Mutating a minibinder against a DUF4873 domain-containing protein

The starting design is a 91-residue minibinder that rests two helices against a DUF4873 domain-containing protein from Saccharothrix sp. NRRL B-16348.

Target: MGSYQGPAVIEVEGMSEVPVTASLTARTVGGRVDWSGAIAAVAGEDQVRLLNMRQGRLRLPGNEGEAAEFLVTGTSGPGAAGRPVGRFDIVGNGSLPPF

Starting design: NNSSSEEELSIKKAVKALIEFIEELRKEFEKFGLDSYPVYRELIELLDFLKNNPINEDNWDEALRRAKRIVDKFHELKERKERRRRRNNNQ

Structure prediction before any mutation:
Amino acid sequence: MGSYQGPAVIEVEGMSEVPVTASLTARTVGGRVDWSGAIAAVAGEDQVRLLNMRQGRLRLPGNEGEAAEFLVTGTSGPGAAGRPVGRFDIVGNGSLPPF
Amino acid sequence: NNSSSEEELSIKKAVKALIEFIEELRKEFEKFGLDSYPVYRELIELLDFLKNNPINEDNWDEALRRAKRIVDKFHELKERKERRRRRNNNQ
Repeated sequence: MGSYQGPAVIEVEGMSEVPVTASLTARTVGGRVDWSGAIAAVAGEDQVRLLNMRQGRLRLPGNEGEAAEFLVTGTSGPGAAGRPVGRFDIVGNGSLPPF
Repeated sequence: NNSSSEEELSIKKAVKALIEFIEELRKEFEKFGLDSYPVYRELIELLDFLKNNPINEDNWDEALRRAKRIVDKFHELKERKERRRRRNNNQ
């Protein structure tokens, strides 16, 4: 099981690259690797640009491989009002963890 | 080290961007014939709130959450309507 907390960049169709902070976890269960976590835009304007995001690709600094595909699972969690600004829950979309 | 000044300017830019986003989303609701759903009123109320109230760090999170809820509902309704159209066309 691995984790990553730090800067990242996301790629969304029709949009320039967006810098984010990411908090990601990967788990190996039954020989399969799943990953999930949260991303947050750094700037308020970018937070708005991501409102319509349903999926994208995530790239981490120093990762020379392909960007990892993800799906947005929404803002589900205990009390939406208690979540950080511009934080989006994501899960890997059949891709390997980018870390 | 003008964090307070830059954050205040950043919030003003973010609010402007959010208003523009919500105005475009309003057009999408109308384009897809979804303006009769209750969430369309939520959109209008949010737009009014953003235009007529000071927005700062204390209420930005809530404004963004309201916007996200509206976006998610829009996509849900649009997908539901498109599925119905495809079923009808295939029969």

From binder helix 1, K13 and A14 lie against target E45 and G44, respectively, while A17, L18 and F21 gather around target V48. From helix 3, W60 hydrogen-bonds to target Q47, L64 and K68 flank target L51, and H75 hydrogen-bonds to target N52. All structures and outcomes here come from computation, not from experiment. Every mutation is in the binder, and each mutant is built from and compared with the running best, initially the starting design.

1. With A14→M, A67→L and D72→N, predicted affinity is severely compromised. No reliable pose emerges. Binder A14 sits against target G44 and A67 grazes target L51, so larger side chains may crowd the interface, but the three mutations cannot be judged separately.

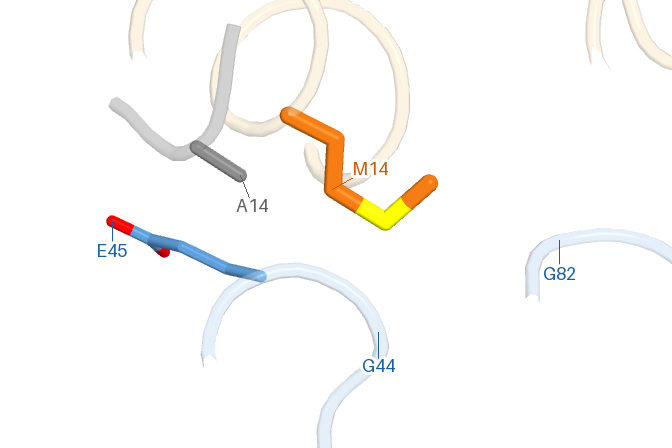
A14→M near target G44 and E45, with the old side chain gray, the new one orange and target residues blue. Here and below, any dashes link polar atoms that lie close in one sampled model; some don't hold up in repeat predictions, and the text doesn't count them.

2. The predicted binding verdict for R65→L is steady. The arginine on helix 3 rests on target A80, whereas leucine only brushes target T75 and V85. Neither the charge nor the A80 contact seems essential, and the running best keeps R65.

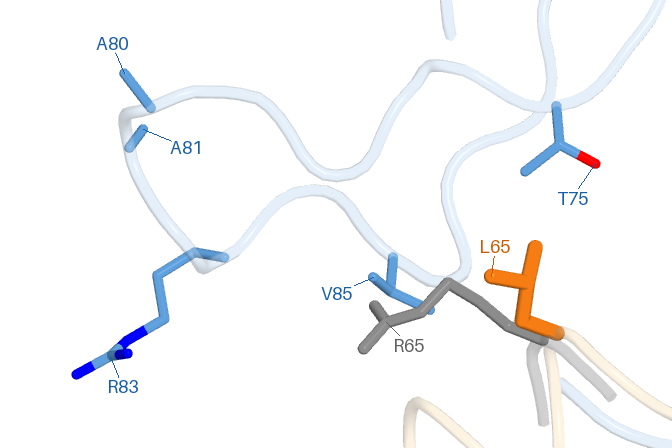
R65→L beside target T75, A80 and V85.

3. The mutant carrying S10→E, F21→I and L64→T is predicted to bind far worse. The model cannot place it with confidence. Binder F21 and L64 both cover target L51, and shrinking them together plausibly strips away nonpolar contact. The new charge at binder position 10, near target G44, may also contribute.

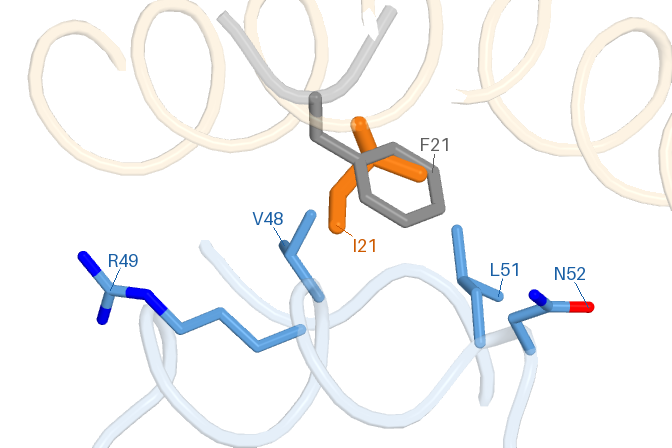
F21→I with target V48, L51 and N52.

4. For K13→R, L18→H and F21→Y, the computed verdict is strongly unfavorable. No dependable pose is found. The histidine and tyrosine introduce polar groups where the binder meets target V48 and L51, which may be costly to bury, though no single mutation is isolated.

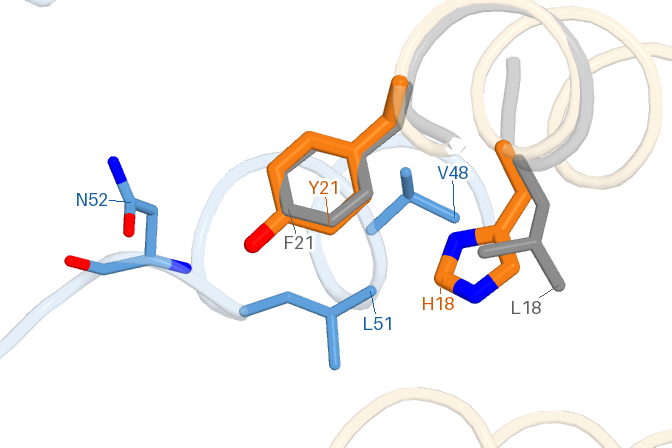
F21→Y and L18→H, laid onto the earlier pose, with target V48, L51 and N52.

5. A67→K sharply compromises predicted affinity. This mutation alone leaves the complex without a credible pose. The alanine on helix 3 only just reaches target L51, and a long, charged lysine probably finds neither room nor a charge partner there.

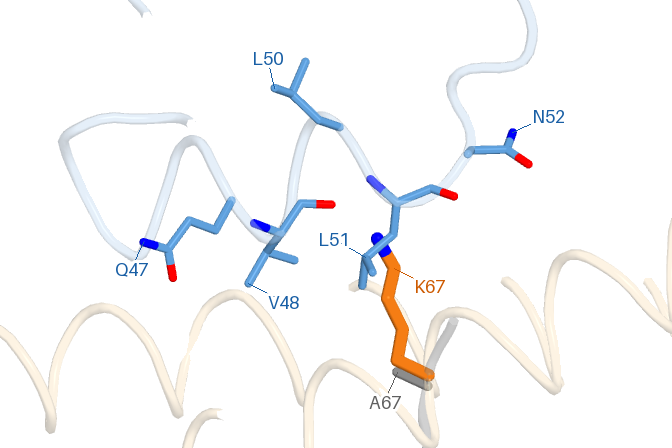
A67→K, laid onto the earlier pose, near target V48 and L51.

6. With D61→E, L64→E and D72→G, modelled binding is greatly worsened. The binder has no settled placement. Glutamate at position 64 would put a charge against target L51 and V85, and glycine could loosen helix 3. Either might be responsible.

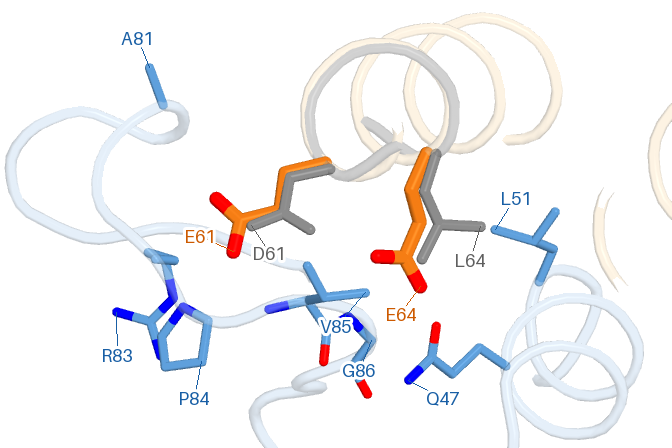
L64→E and D61→E, laid onto the earlier pose, with target Q47, L51 and V85.

7. The K68→Q mutant is expected to bind about as well as the running best. Glutamine keeps the lysine's contacts with target L51 and T75 but gives up F88. Binder D72 gains a hydrogen bond to target T75, while binder F21 leaves target V48. These changes may offset one another, and the mutation is not kept.

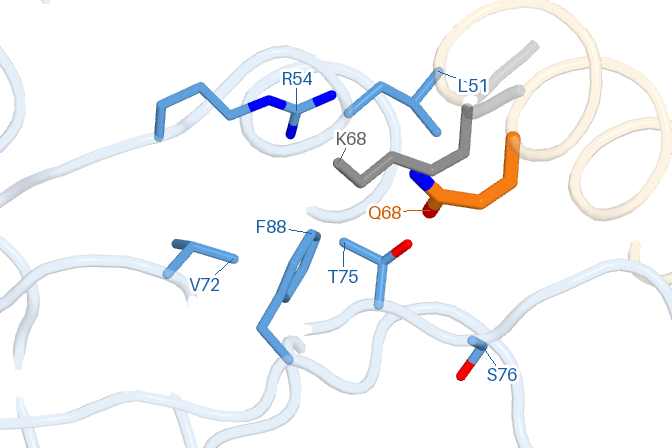
K68→Q among target L51, T75 and F88.

8. For K13→M, L18→F and D72→L, the predicted verdict is strongly unfavorable. No convincing pose remains to inspect. The mutant removes binder charges beside target E45 and R54 and adds bulk at target V48, so several explanations are possible.

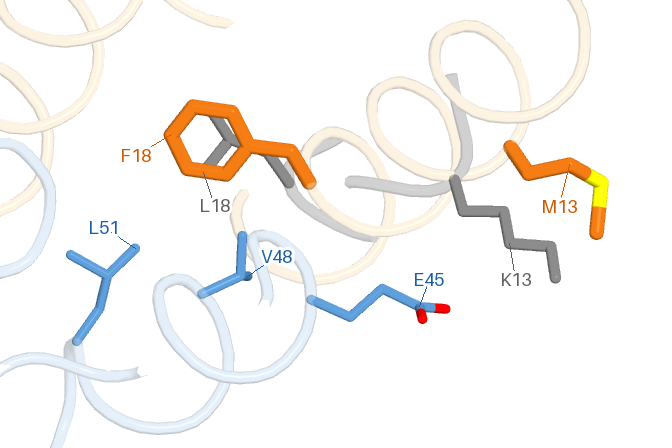
L18→F and K13→M, laid onto the earlier pose, with target E45, V48 and L51.

9. With K13→Y, A14→Y and K68→V, computed affinity is badly compromised. The binder's position becomes uncertain. Two large rings may fit poorly against target G44 and E45, and valine lacks the lysine's reach toward target T75 and F88. The starting design remains the running best.

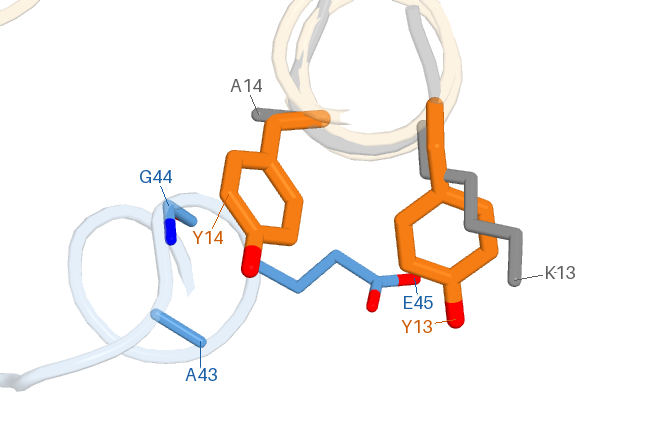
A14→Y and K13→Y, laid onto the earlier pose, beside target G44 and E45.

10. The predicted binding verdict for L64→I is improved. Leucine contacts target Q47, L51 and V85, whereas isoleucine keeps Q47 and trades the others for F88. Binder W60 also loses its hydrogen bond to target Q47, so the contacts do not readily explain the gain. Branching nearer the backbone may simply fit this nonpolar patch better. The mutant becomes the running best.

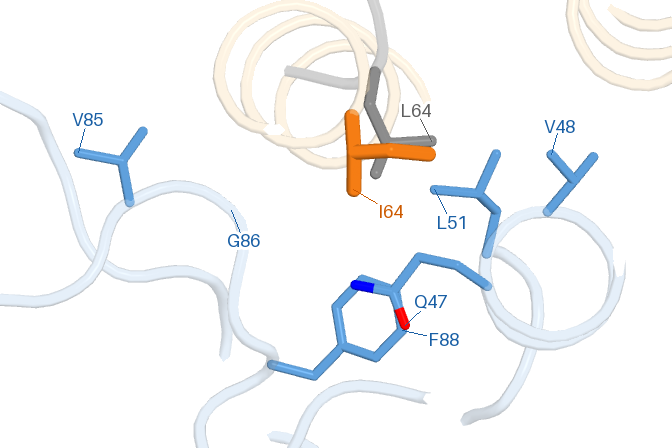
L64→I among target Q47, L51, V85 and F88.

11. The mutant with A17→M, D61→A and K68→Q is predicted to bind better. The pose shifts. Methionine extends the alanine's contact with target V48 to E45 and R49, while A61 only skims target V85, where the aspartate rested. Binder Q68 gives up the lysine's contacts with target L51, including a backbone hydrogen bond, and F88. It keeps T75, lies against G86 and hydrogen-bonds to the backbone of R87.

Elsewhere, binder W60 regains its bond to target Q47, D72 bonds to target T75, and I64 moves from target F88 to V85. Binder F21 and V71 lose their packing on target V48 and N52, respectively. K68→Q alone was neutral in an earlier background, and no one mutation can take the credit here. All three enter the running best.

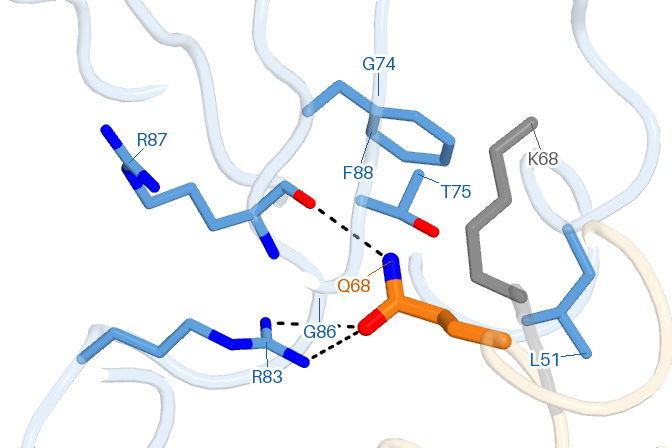
K68→Q with target L51, T75, G86 and R87.

12. For F21→Y, V71→L and E79→L, the modelled verdict is strongly unfavorable. Tyrosine holds target L51 but loses N52, and leucine at position 79 loses the glutamate's light contact with target R54. Binder L71 packs more fully on target L51 and N52, and Q68 also reaches L51, yet the added packing evidently does not rescue the mutant.

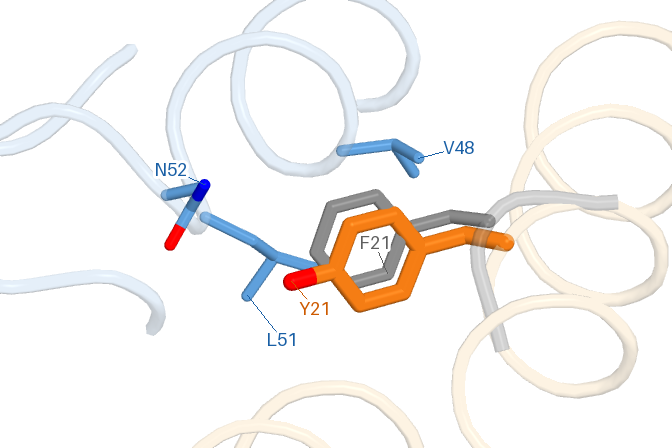
F21→Y beside target V48, L51 and N52.

13. With F21→L, W60→N and Q68→S, predicted affinity is heavily compromised. Each side chain shrinks: L21 loses target N52, N60 makes no lasting target contact, and S68 cannot keep the bond to the target's R87 backbone. Binder A14, I64 and A67 lose packing too, suggesting a general loosening.

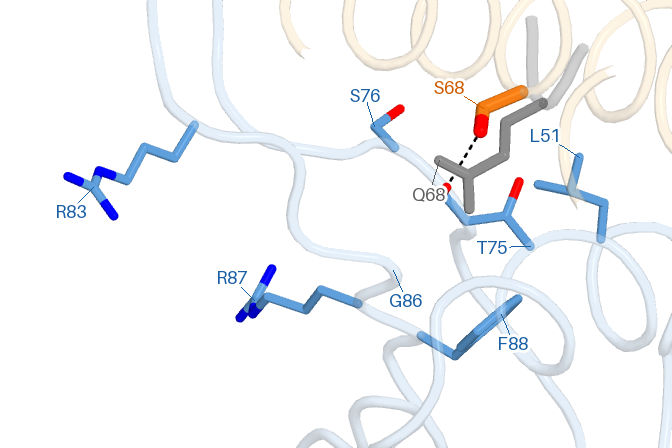
Q68→S near target L51, T75, G86 and R87.

14. A67→K, now in the updated background, greatly worsens predicted binding. Here the alanine rests directly on target L51, and lysine again leaves no trustworthy pose. The repeat supports the inference that this site is too tight or too nonpolar for lysine.

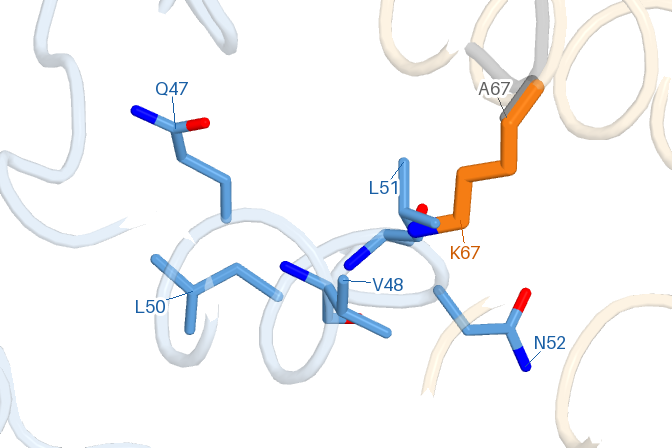
A67→K, laid onto the earlier pose, with target Q47, V48 and L51.

15. The L18→F mutant is predicted to bind much like the running best. Phenylalanine keeps the leucine's contact with target V48 and adds L51 without clear benefit, so L18 stays. The ring is tolerated here, which suggests that it was not the sole problem in mutant 8.

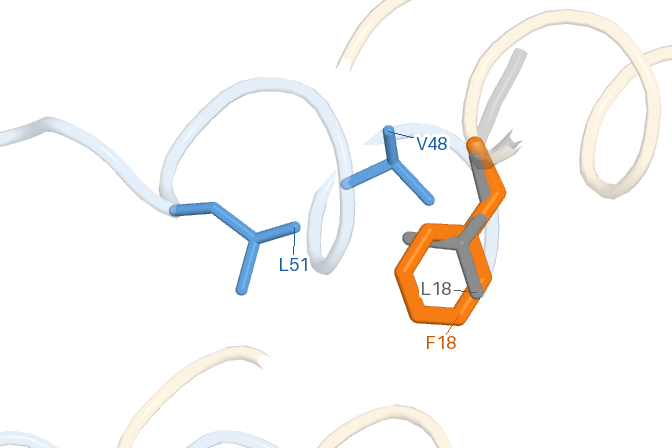
L18→F against target V48 and L51.

16. For F21→L alone, the computed verdict is strongly unfavorable. Leucine retains target L51 but not N52, and binder I64 loses target Q47. Binder R65 and Q68 gain contacts with target V85 and L51, respectively, without making up the loss. Since the tyrosine mutant also lost N52, phenylalanine seems to supply a particular nonpolar shape that spans both L51 and N52.

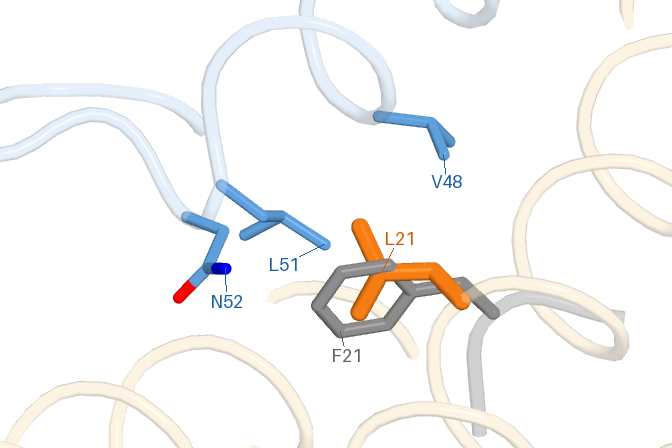
F21→L with target V48, L51 and N52.

17. W60→N severely compromises predicted affinity. Tryptophan covers target G44 and V48 and hydrogen-bonds to Q47. Asparagine keeps none of these contacts, and binder Q68 slips off target G86. Although asparagine can also donate a hydrogen bond, it probably lacks the necessary reach and surface. Either this mutation or F21→L could account for mutant 13.

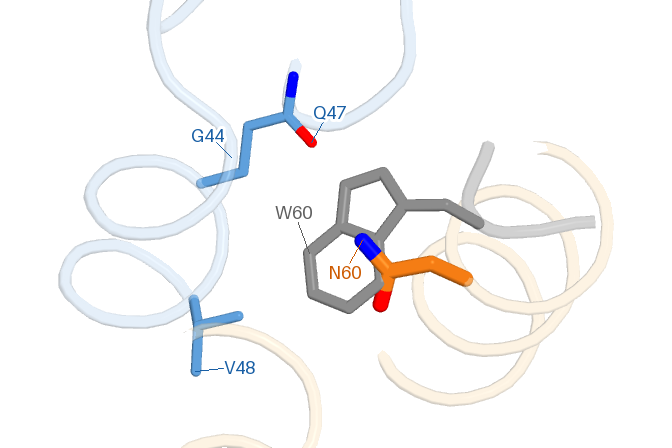
W60→N beside target G44, Q47 and V48.

18. With L25→K, D72→E and E79→D, the predicted binding verdict is improved. Binder L25 has no lasting target contact, but K25 hydrogen-bonds to target N52, as binder H75 loses its own bond to that residue. E72 keeps the aspartate's hydrogen bond to target T75, though not its packing there or its bond to S76. D79 forms a salt bridge with target R54, which the glutamate only grazed. Better pairing along this polar edge may explain the gain, but the contributions are not separated. All three mutations are kept.

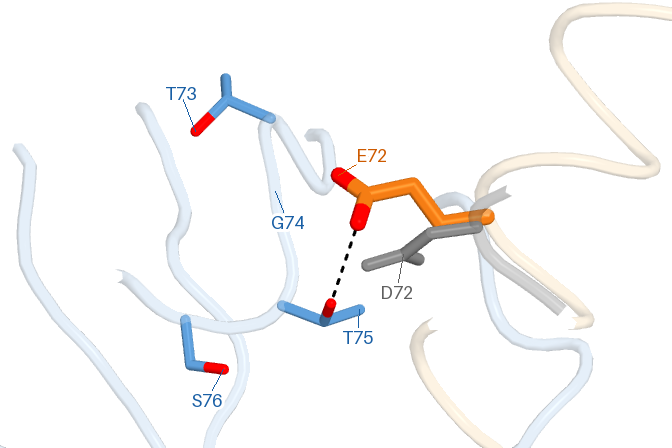
D72→E beside target T75 and S76.

Mutant 18 is the best design overall. It carries A17→M, L25→K, D61→A, L64→I, K68→Q, D72→E and E79→D, has a confidently modelled interface, and is predicted to bind far better than the start.

Final design: NNSSSEEELSIKKAVKMLIEFIEEKRKEFEKFGLDSYPVYRELIELLDFLKNNPINEDNWAEAIRRAQRIVEKFHELKDRKERRRRRNNNQ

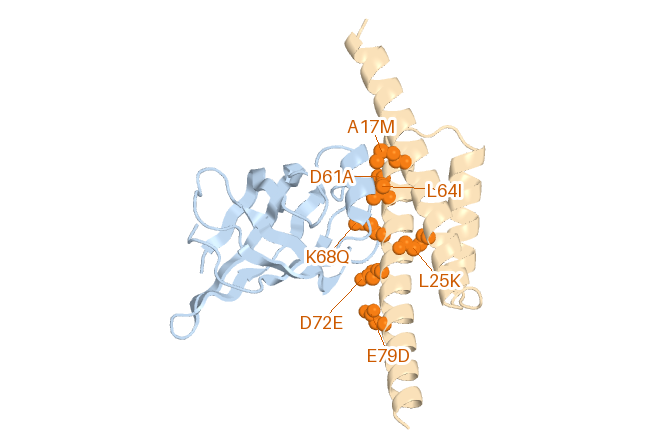
The final complex, with the target pale blue, the binder pale orange and side chains that differ from the start as orange spheres.

The predictions favor a closely fitted nonpolar center over target V48, L51 and V85. Single mutations give the clearest support for phenylalanine at binder position 21, tryptophan at 60, isoleucine at 64 and alanine rather than lysine at 67. Position 18 accepts leucine or phenylalanine, and position 65 accepts arginine or leucine. Methionine at 17 and alanine at 61 accompany a predicted gain, but only as part of a group.

Around this center, the models favor polar side chains matched to nearby target groups: binder K13 with target E45, K25 with N52, Q68 with the R87 backbone, E72 with T75 and D79 with R54. Their individual worth is less certain. The predictions argue most clearly against shrinking the aromatic side chains at binder positions 21 and 60 or placing lysine at 67. Bulk at 14 and polar replacements at 64 are also suspect, although they were tested only alongside other mutations.